Substitutions in a minibinder against an ImmA/IrrE metallo-endopeptidase

The target was a bacterial metallo-endopeptidase of the ImmA/IrrE family. Its site consisted of strands and adjoining loops, with hydrophobic side chains flanked by charged ones.

Target sequence: MISKQASILPRRLIRRYHTNDPFEIAAALDITVMERSDFQRQKGAFKVVLHNSFIFINATMSNEMKRIVCAHELGHALLHRSLGKTQECLMEFELFNITNSTEYEANLFAANLLLDDQSIESLIQDGFDVVQIARSLGTNVNLLLLKLQQMNNDNHLHLPDMPSRNFLGTISDDAGHL

The starting binder, 78 residues long, faced this site with its first and second helices: SPNVPRSDVLLMIEVAYITQGWLDNAAATGATPAEVRFNQRIMRKVLRILRTQLRRMEDNGQDPPLAERVRELLERFG

The predicted pose of the binder on its target:
């Protein structure tokens, strides 16, 4: 079952801390964020180390991807803290794996933290396709698609007309690789 | 009290050395005052964690070689 906290908590954090920057929110919550250069394919990790919360981020990623990974790991820190206490800690190799409810919740948390409904709706109304919206918002297409799916399921997505058949047709395998 | 997790202590030692290495080179790399303060805060937190764990390891008689590594680190960086 998908926790409603993945949708509610990001909005409350933004209101409380007056920012959607996951690095600033982590600092405000006494969560230590540190970049690692020794990650190969691993994008990030959340771990509870000696009663302290740590987020480790692959230093080789773009600033855009570092922000998304930080938001995703912050989701784990807040929704799944007990899993960060295990010796198996939460390690992230494939950021948008939706077959695991824990990973889906962290992705949904990140999407709701980083992406604003009205900003997305405005760009759709202006005729932008999904790739153009992702570029305009400084985000990843897969995170945006997850957000759009959630907005559509909640009936919050107000399209001026039916989306063009090409709205999703610009997505390639490159957009799915992070 | 319960045994101190060895792998967690080793990770904090690694973080301490990485962070101190960054701080030692900050002037040469042109680091901003905000970046320096950020890394100083990490260092203070890690050293505090390690001091607590050293006391626990000494009280429990746990893993004297690891406790000595932590003690030497704290003398050097603390």
């Amino acid at each position: 079952m998908i926790s409603k906290q993945a949708s509610i908590l990001p909005r409350r954090l933004i209101r409380r801390y007056h920012t959607n920057d996951p690095f600033e929110i982590a600092a405000a919550l006494d969560i230590t964020v540190m970049e690692r250069s020794d990650f190969q394919r691993q994008k990030g990790a959340f771990k509870v180390v000696l009663h302290n919360s740590f987020i480790f981020i692959n230093a080789t990623m773009s600033n855009e991807m570092k922000r998304i990974v930080c938001a995703h790991e912050l989701g784990h820190a807040l929704l799944h803290r007990s899993l960060g206490k295990t010796q198996e800690c939460l390690m992230e190799f494939e950021l948008f794996n939706i077959t695991n409810s824990t990973e889906y919740e962290a992705n949904l948390f990140a999407a709701n933290l980083l992406l604003d409904d009205q900003s997305i709706e405005s760009l759709i109304q202006d005729g932008f396709d999904v790739v153009q919206i992702a570029r305009s918002l400084g985000t990843n297409v897969n995170l945006l698609l997850l957000k759009l799916q959630q907005m559509n399921n909640d009936n919050h997505l107000h399209l001026p007309d039916m989306p063009s058949r090409n709205f999703l047709g610009t997505i390639s395998d490159d957009a799915g690789h992070l | 009290s319960p045994n101190v997790p060895r792998s967690d202590v080793l990770l904090m030692i690694e973080v301490a050395y990485i962070t101190q290495g960054w701080l030692d080179n900050a002037a040469a790399t042109g680091a901003t005052p905000a970046e320096v303060r950020f890394n100083q805060r990490i260092m203070r937190k890690v050293l505090r964690i390690l001091r607590t764990q050293l006391r626990r390891m000494e009280d429990n008689g746990q893993d004297p070689p690891l406790a000595e590594r932590v003690r030497e680190l704290l003398e050097r960086f603390g």

Every structure and binding outcome here was computed, not measured. Substituted residues always belong to the binder, and the partners they touch belong to the target.

The first design put arginine in place of Leu11, which lay against the target's Lys47, Val49 and Phe56, and leucine in place of Ile42, which touched Thr32. It was predicted to bind far more loosely than the starting binder. No reliable arrangement emerged. A positive charge beside Lys47 may have been costly, though either substitution could have been responsible.

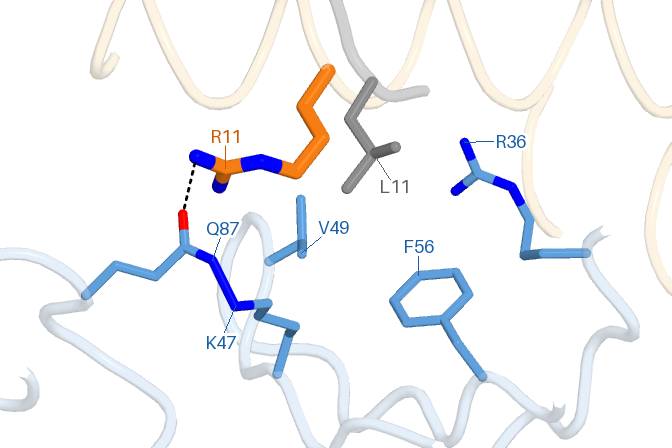
Arginine in place of Leu11 near the target's Lys47, Val49 and Phe56, with the old side chain gray, the new one orange and target residues blue. Each close-up shows one of several predicted models, with close polar atoms joined by dashes; a bond that most other predictions lack is treated as absent in the text.

Next came isoleucine in place of Met12, which touched Val49 and Phe54, and valine in place of Thr19, which grazed Met34. Predicted binding stayed put. Isoleucine kept methionine's partners and valine settled against Met34, apparently adding little.

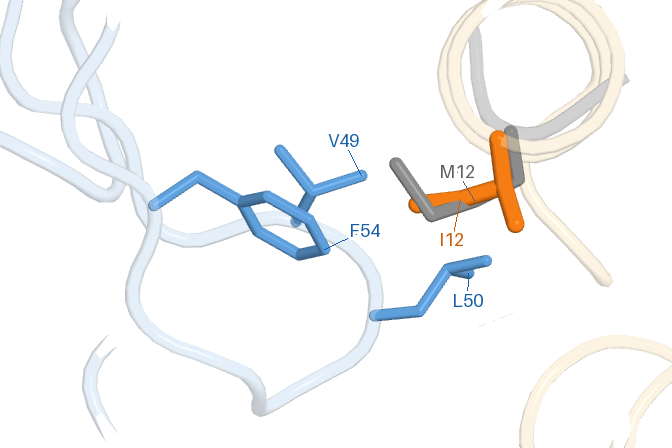
Isoleucine in place of Met12, with the target's Val49, Leu50 and Phe54.

Another design had tyrosine in place of Leu11, beside Lys47, Val49 and Phe56, and leucine in place of Met12, beside Val49 and Phe54. It tied with the starting binder on predicted affinity. Both kept those partners and leucine added Leu50, while the second helix lost some packing. This patch seemed to accept several largely hydrophobic shapes.

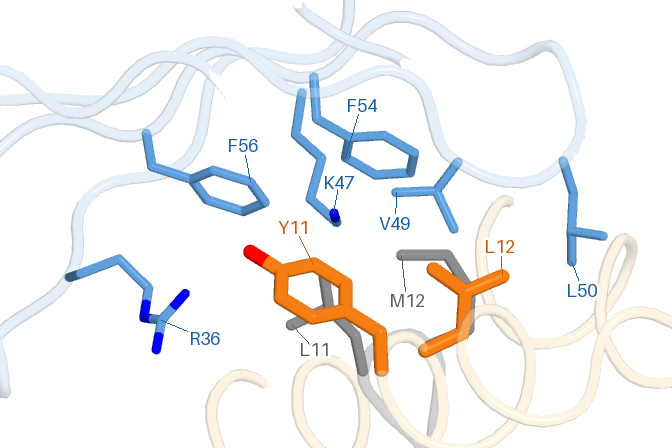
Tyrosine in place of Leu11 and leucine in place of Met12, with the target's Lys47, Val49, Leu50, Phe54 and Phe56.

The binder's Lys45 formed a salt bridge with Asp30, hydrogen-bonded to that residue's backbone and to Thr32, and touched Asn52. Its Ile49 rested against Leu50, Asn52 and Phe54. With asparagine in place of Lys45 and tryptophan in place of Ile49, modelled binding was far looser. The complex could not be placed reliably, perhaps because of the lost charge, the added bulk or both.

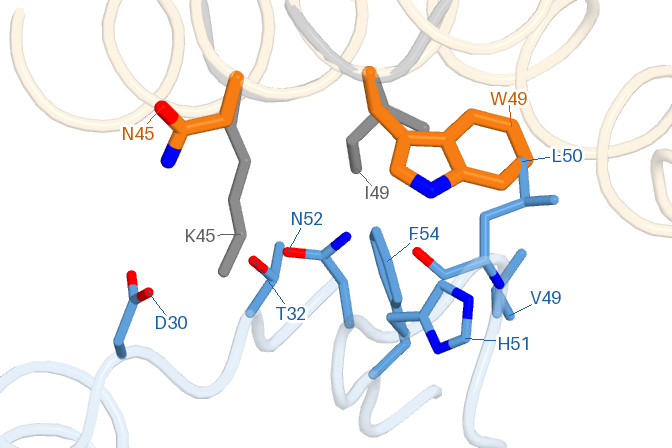
Asparagine in place of Lys45 and tryptophan in place of Ile49, overlaid on the earlier pose near the target's Asp30, Thr32, Leu50 and Phe54.

Threonine in place of Val9, which brushed Leu50, came with phenylalanine in place of Lys45, the partner of Asp30 and Thr32. Predicted binding went down sharply, leaving no dependable structure. Phenylalanine cannot make lysine's polar bonds, so it was the likelier cause.

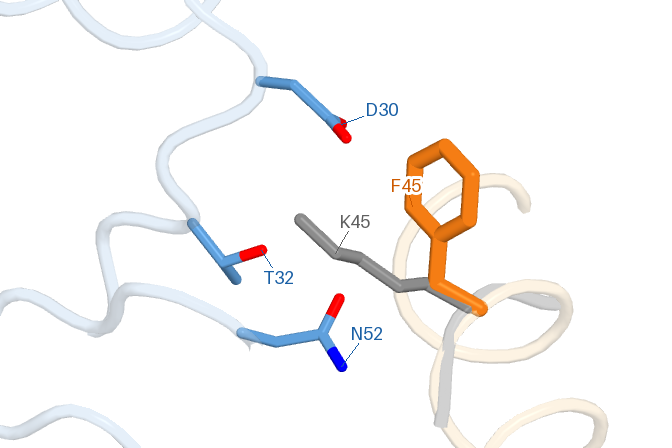
Phenylalanine in place of Lys45, overlaid on the earlier pose beside the target's Asp30, Thr32 and Asn52.

The next design took glycine in place of Glu14, which paired with Arg36 but lay near the target's like-charged Asp38, and glutamine in place of Asp30's partner, Lys45. It lost heavily to the starting binder on predicted affinity. Its placement was uncertain. Both salt-bridging charges were gone, and glycine tends to weaken helices.

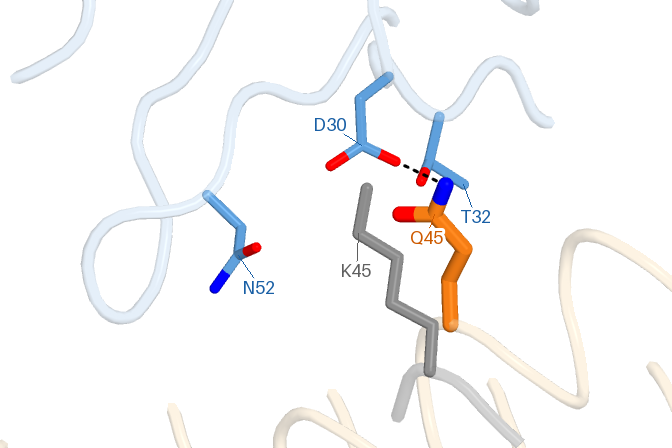
Glutamine in place of Lys45, with the target's Asp30, Thr32 and Asn52.

Lysine in place of Trp22 and glutamine in place of Met43 changed positions with no steady target contact. The design was predicted to bind far more tightly and became the best design so far. Neither new residue engaged the target steadily. The binder's Val46 now met Phe54 and its Thr52 met Leu50, while its Pro5 and Asp8 left Leu50. Removing hydrophobic bulk may have let the helices settle differently, but the contacts did not clearly explain the gain.

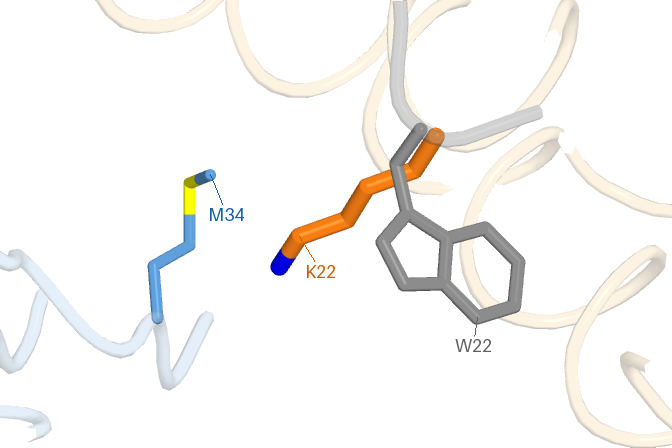
Lysine in place of Trp22, with the target's Met34.

On that background came aspartate in place of Glu14, now near the target's Asp38 without a salt bridge, and histidine in place of Phe38, which grazed Val33. Predicted binding went up, making this the best design so far. Aspartate paired with Arg36, histidine hydrogen-bonded to the backbone of Val33, and the binder's Lys22 reached the backbone of Glu35, although Lys45 lost its backbone bond. Better polar pairing along this strand probably helped, but neither substitution could be credited alone.

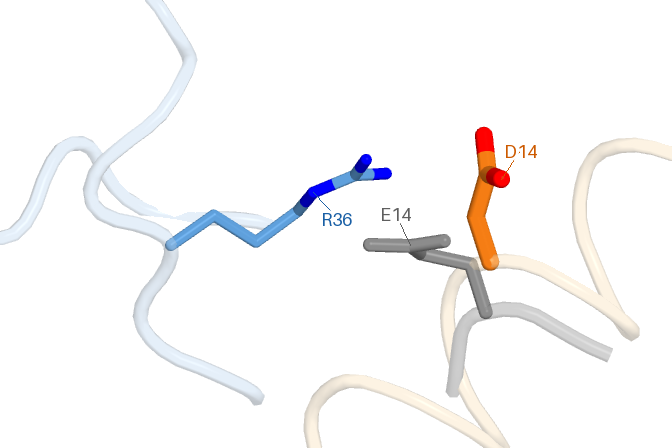
Aspartate in place of Glu14, with the target's Arg36.

Proline in place of Asp14 and aspartate in place of Lys45 altered the partners of Arg36 and Asp30, respectively. The design lost badly to the best design so far on predicted affinity. No trustworthy complex emerged. Proline disrupts helices, and aspartate would be expected to repel Asp30.

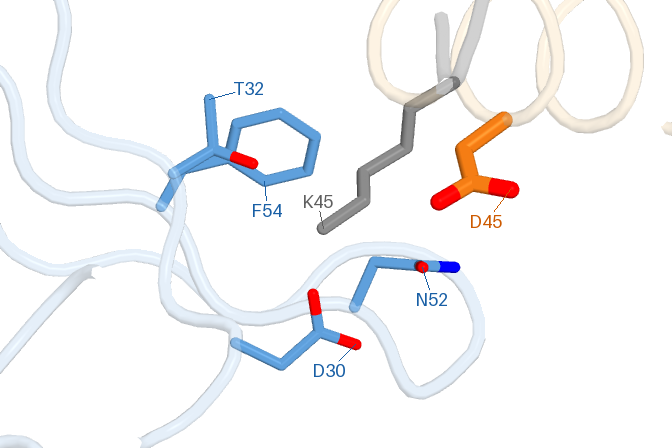
Aspartate in place of Lys45, with the target's Asp30, Thr32 and Asn52.

Arginine in place of Lys45, still bonded to Asp30 and Thr32, was combined with tyrosine in place of Val46, which touched Phe54. Modelled binding was far looser. Arginine kept the salt bridge but not the Thr32 bond, and tyrosine spread across Thr32, Met34 and Phe54. The binder's Lys22 and His38 lost their backbone bonds, suggesting that the larger side chains disturbed the fit.

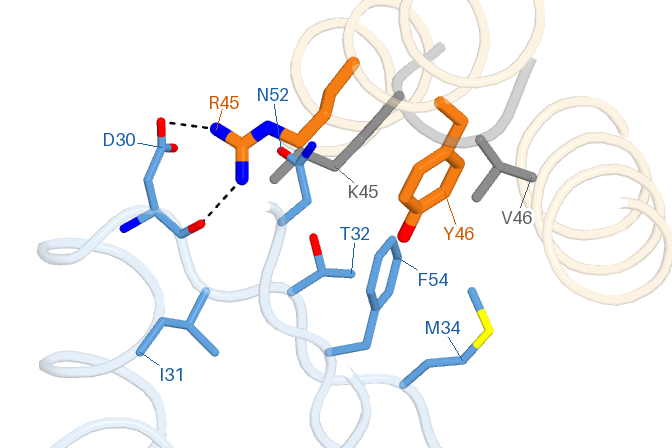
Arginine in place of Lys45 and tyrosine in place of Val46, with the target's Asp30, Thr32, Met34 and Phe54.

Then came tyrosine in place of Val15, which touched Met34 and Phe56, and valine in place of Ile18, which touched Met34. Predicted binding held steady. Tyrosine additionally reached Val49 and Phe54, but valine only skimmed the target, and the binder's Asp8 lost its salt bridge with Lys47. Gains and losses may have cancelled.

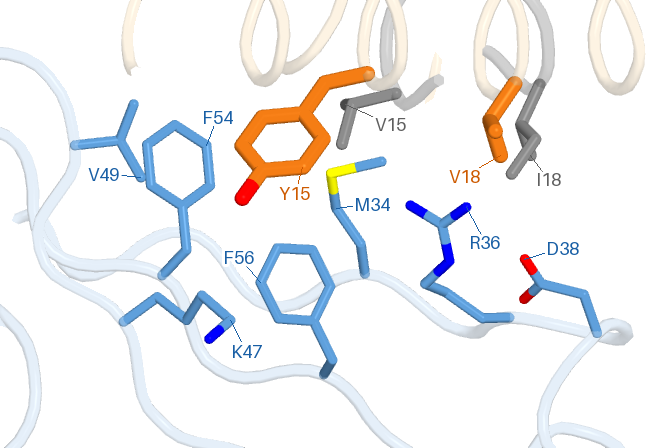
Tyrosine in place of Val15 and valine in place of Ile18, with the target's Met34, Val49, Phe54 and Phe56.

Tyrosine in place of Lys22, bonded to the backbone of Glu35, accompanied isoleucine in place of Gln53, which brushed Val49 and Leu50. This tied with the best design so far on predicted affinity. Tyrosine made no lasting contact, while isoleucine leaned on Leu50. The Glu35 bond was either dispensable or offset by that packing.

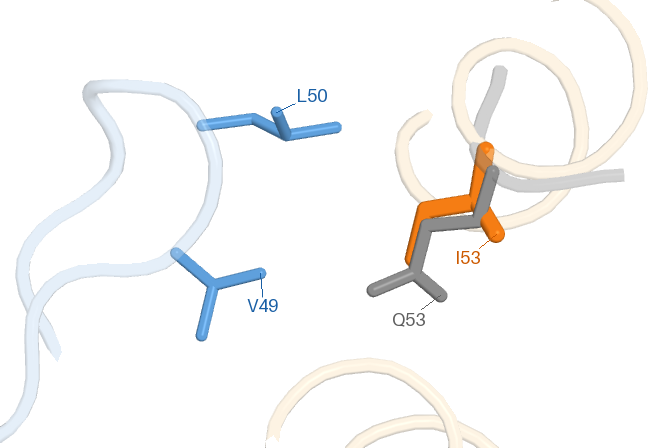
Isoleucine in place of Gln53, with the target's Val49 and Leu50.

Another design carried phenylalanine in place of both Val15, beside Met34 and Phe56, and Ile49, beside Leu50, Asn52 and Phe54. It was predicted to bind far more loosely. The binder shifted, moving its Phe15 onto Asn52 and Phe54, leaving its Phe49 with only Leu50, and breaking the backbone bonds to Val33 and Glu35. Since position 15 had accepted tyrosine, crowding at 49, or from the rings together, seemed likelier.

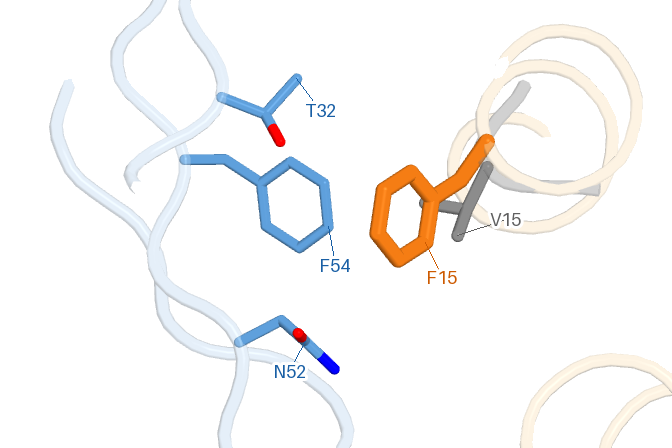
Phenylalanine in place of Val15 near the target's Thr32, Asn52 and Phe54, with the old binder overlaid on the new pose.

Leucine in place of Val15, over Met34 and Phe56, came with arginine in place of His38, bonded to the backbone of Val33. Predicted binding went down. Leucine added Phe54, but arginine found no stable partner, and the salt bridges to Lys47 and Arg36 disappeared. Extra packing apparently could not repay the polar losses.

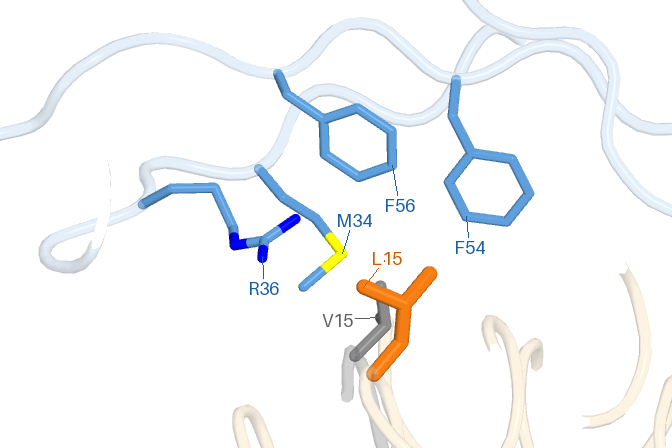
Leucine in place of Val15, with the target's Met34, Phe54 and Phe56.

Isoleucine in place of Leu11, against Lys47 and Phe56, was paired with lysine in place of His38, the partner of Val33. The design lost by a wide margin on predicted affinity. Isoleucine traded Phe56 for Val49, lysine merely grazed Val33, and the second helix lost contact with Phe54. Losing histidine's bond again was a plausible contributor.

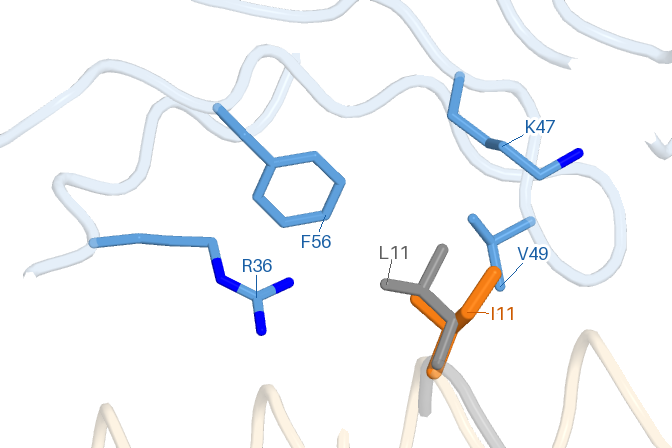
Isoleucine in place of Leu11, with the target's Lys47, Val49 and Phe56.

Leucine went in place of both Ile49, against Leu50, Asn52 and Phe54, and Arg56, which skimmed Leu50. Modelled binding was on par with the best design so far. The binder's Leu49 kept isoleucine's partners, probably owing to its similar size, while its Leu56 made no steady contact. The Arg36 salt bridge vanished without an evident net cost.

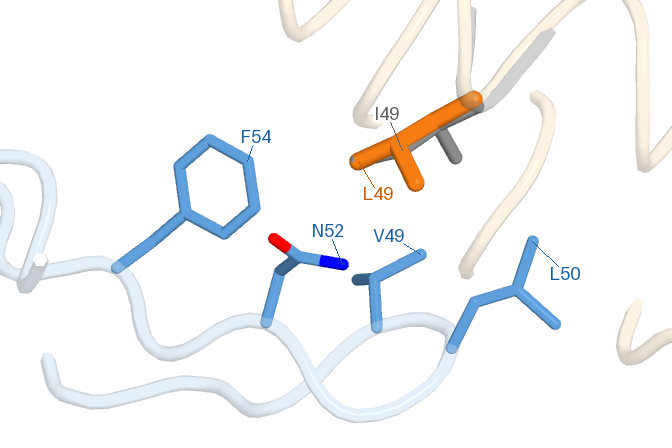
Leucine in place of Ile49, with the target's Leu50, Asn52 and Phe54.

The best design overall, predicted to bind far more tightly than the start, carried aspartate in place of Glu14, lysine in place of Trp22, histidine in place of Phe38 and glutamine in place of Met43: SPNVPRSDVLLMIDVAYITQGKLDNAAATGATPAEVRHNQRIQRKVLRILRTQLRRMEDNGQDPPLAERVRELLERFG

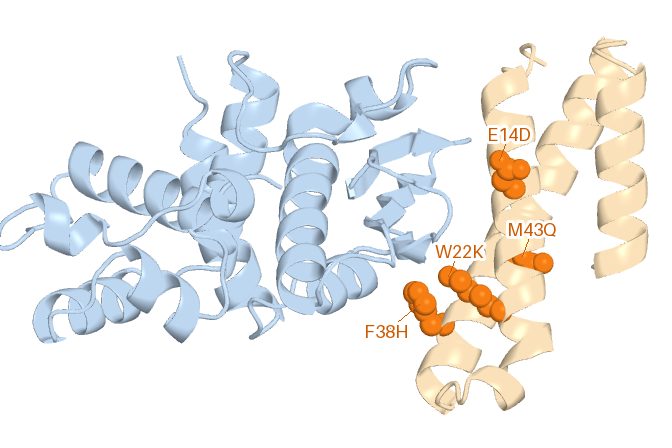
The whole final complex, with the target pale blue, the binder pale orange and side chains that differ from the start as orange spheres.

The predictions favored hydrophobic side chains at binder positions 11, 12, 15, 18, 42, 46 and 49, covering the target's Met34, Val49, Leu50, Phe54 and Phe56. The first helix tolerated some variety, whereas medium aliphatic residues suited the second. Around this core they favored lysine at 45 for Asp30 and Thr32, histidine at 38 for the Val33 backbone, aspartates at 8 and 14 for Lys47 and Arg36, and polar residues at 22 and 43, although tyrosine was tolerated at 22. With the caution that every substitution came in a pair, the predictions argued against replacing Lys45 or His38, aromatic rings at 46 or 49, arginine at 11, and glycine or proline at 14.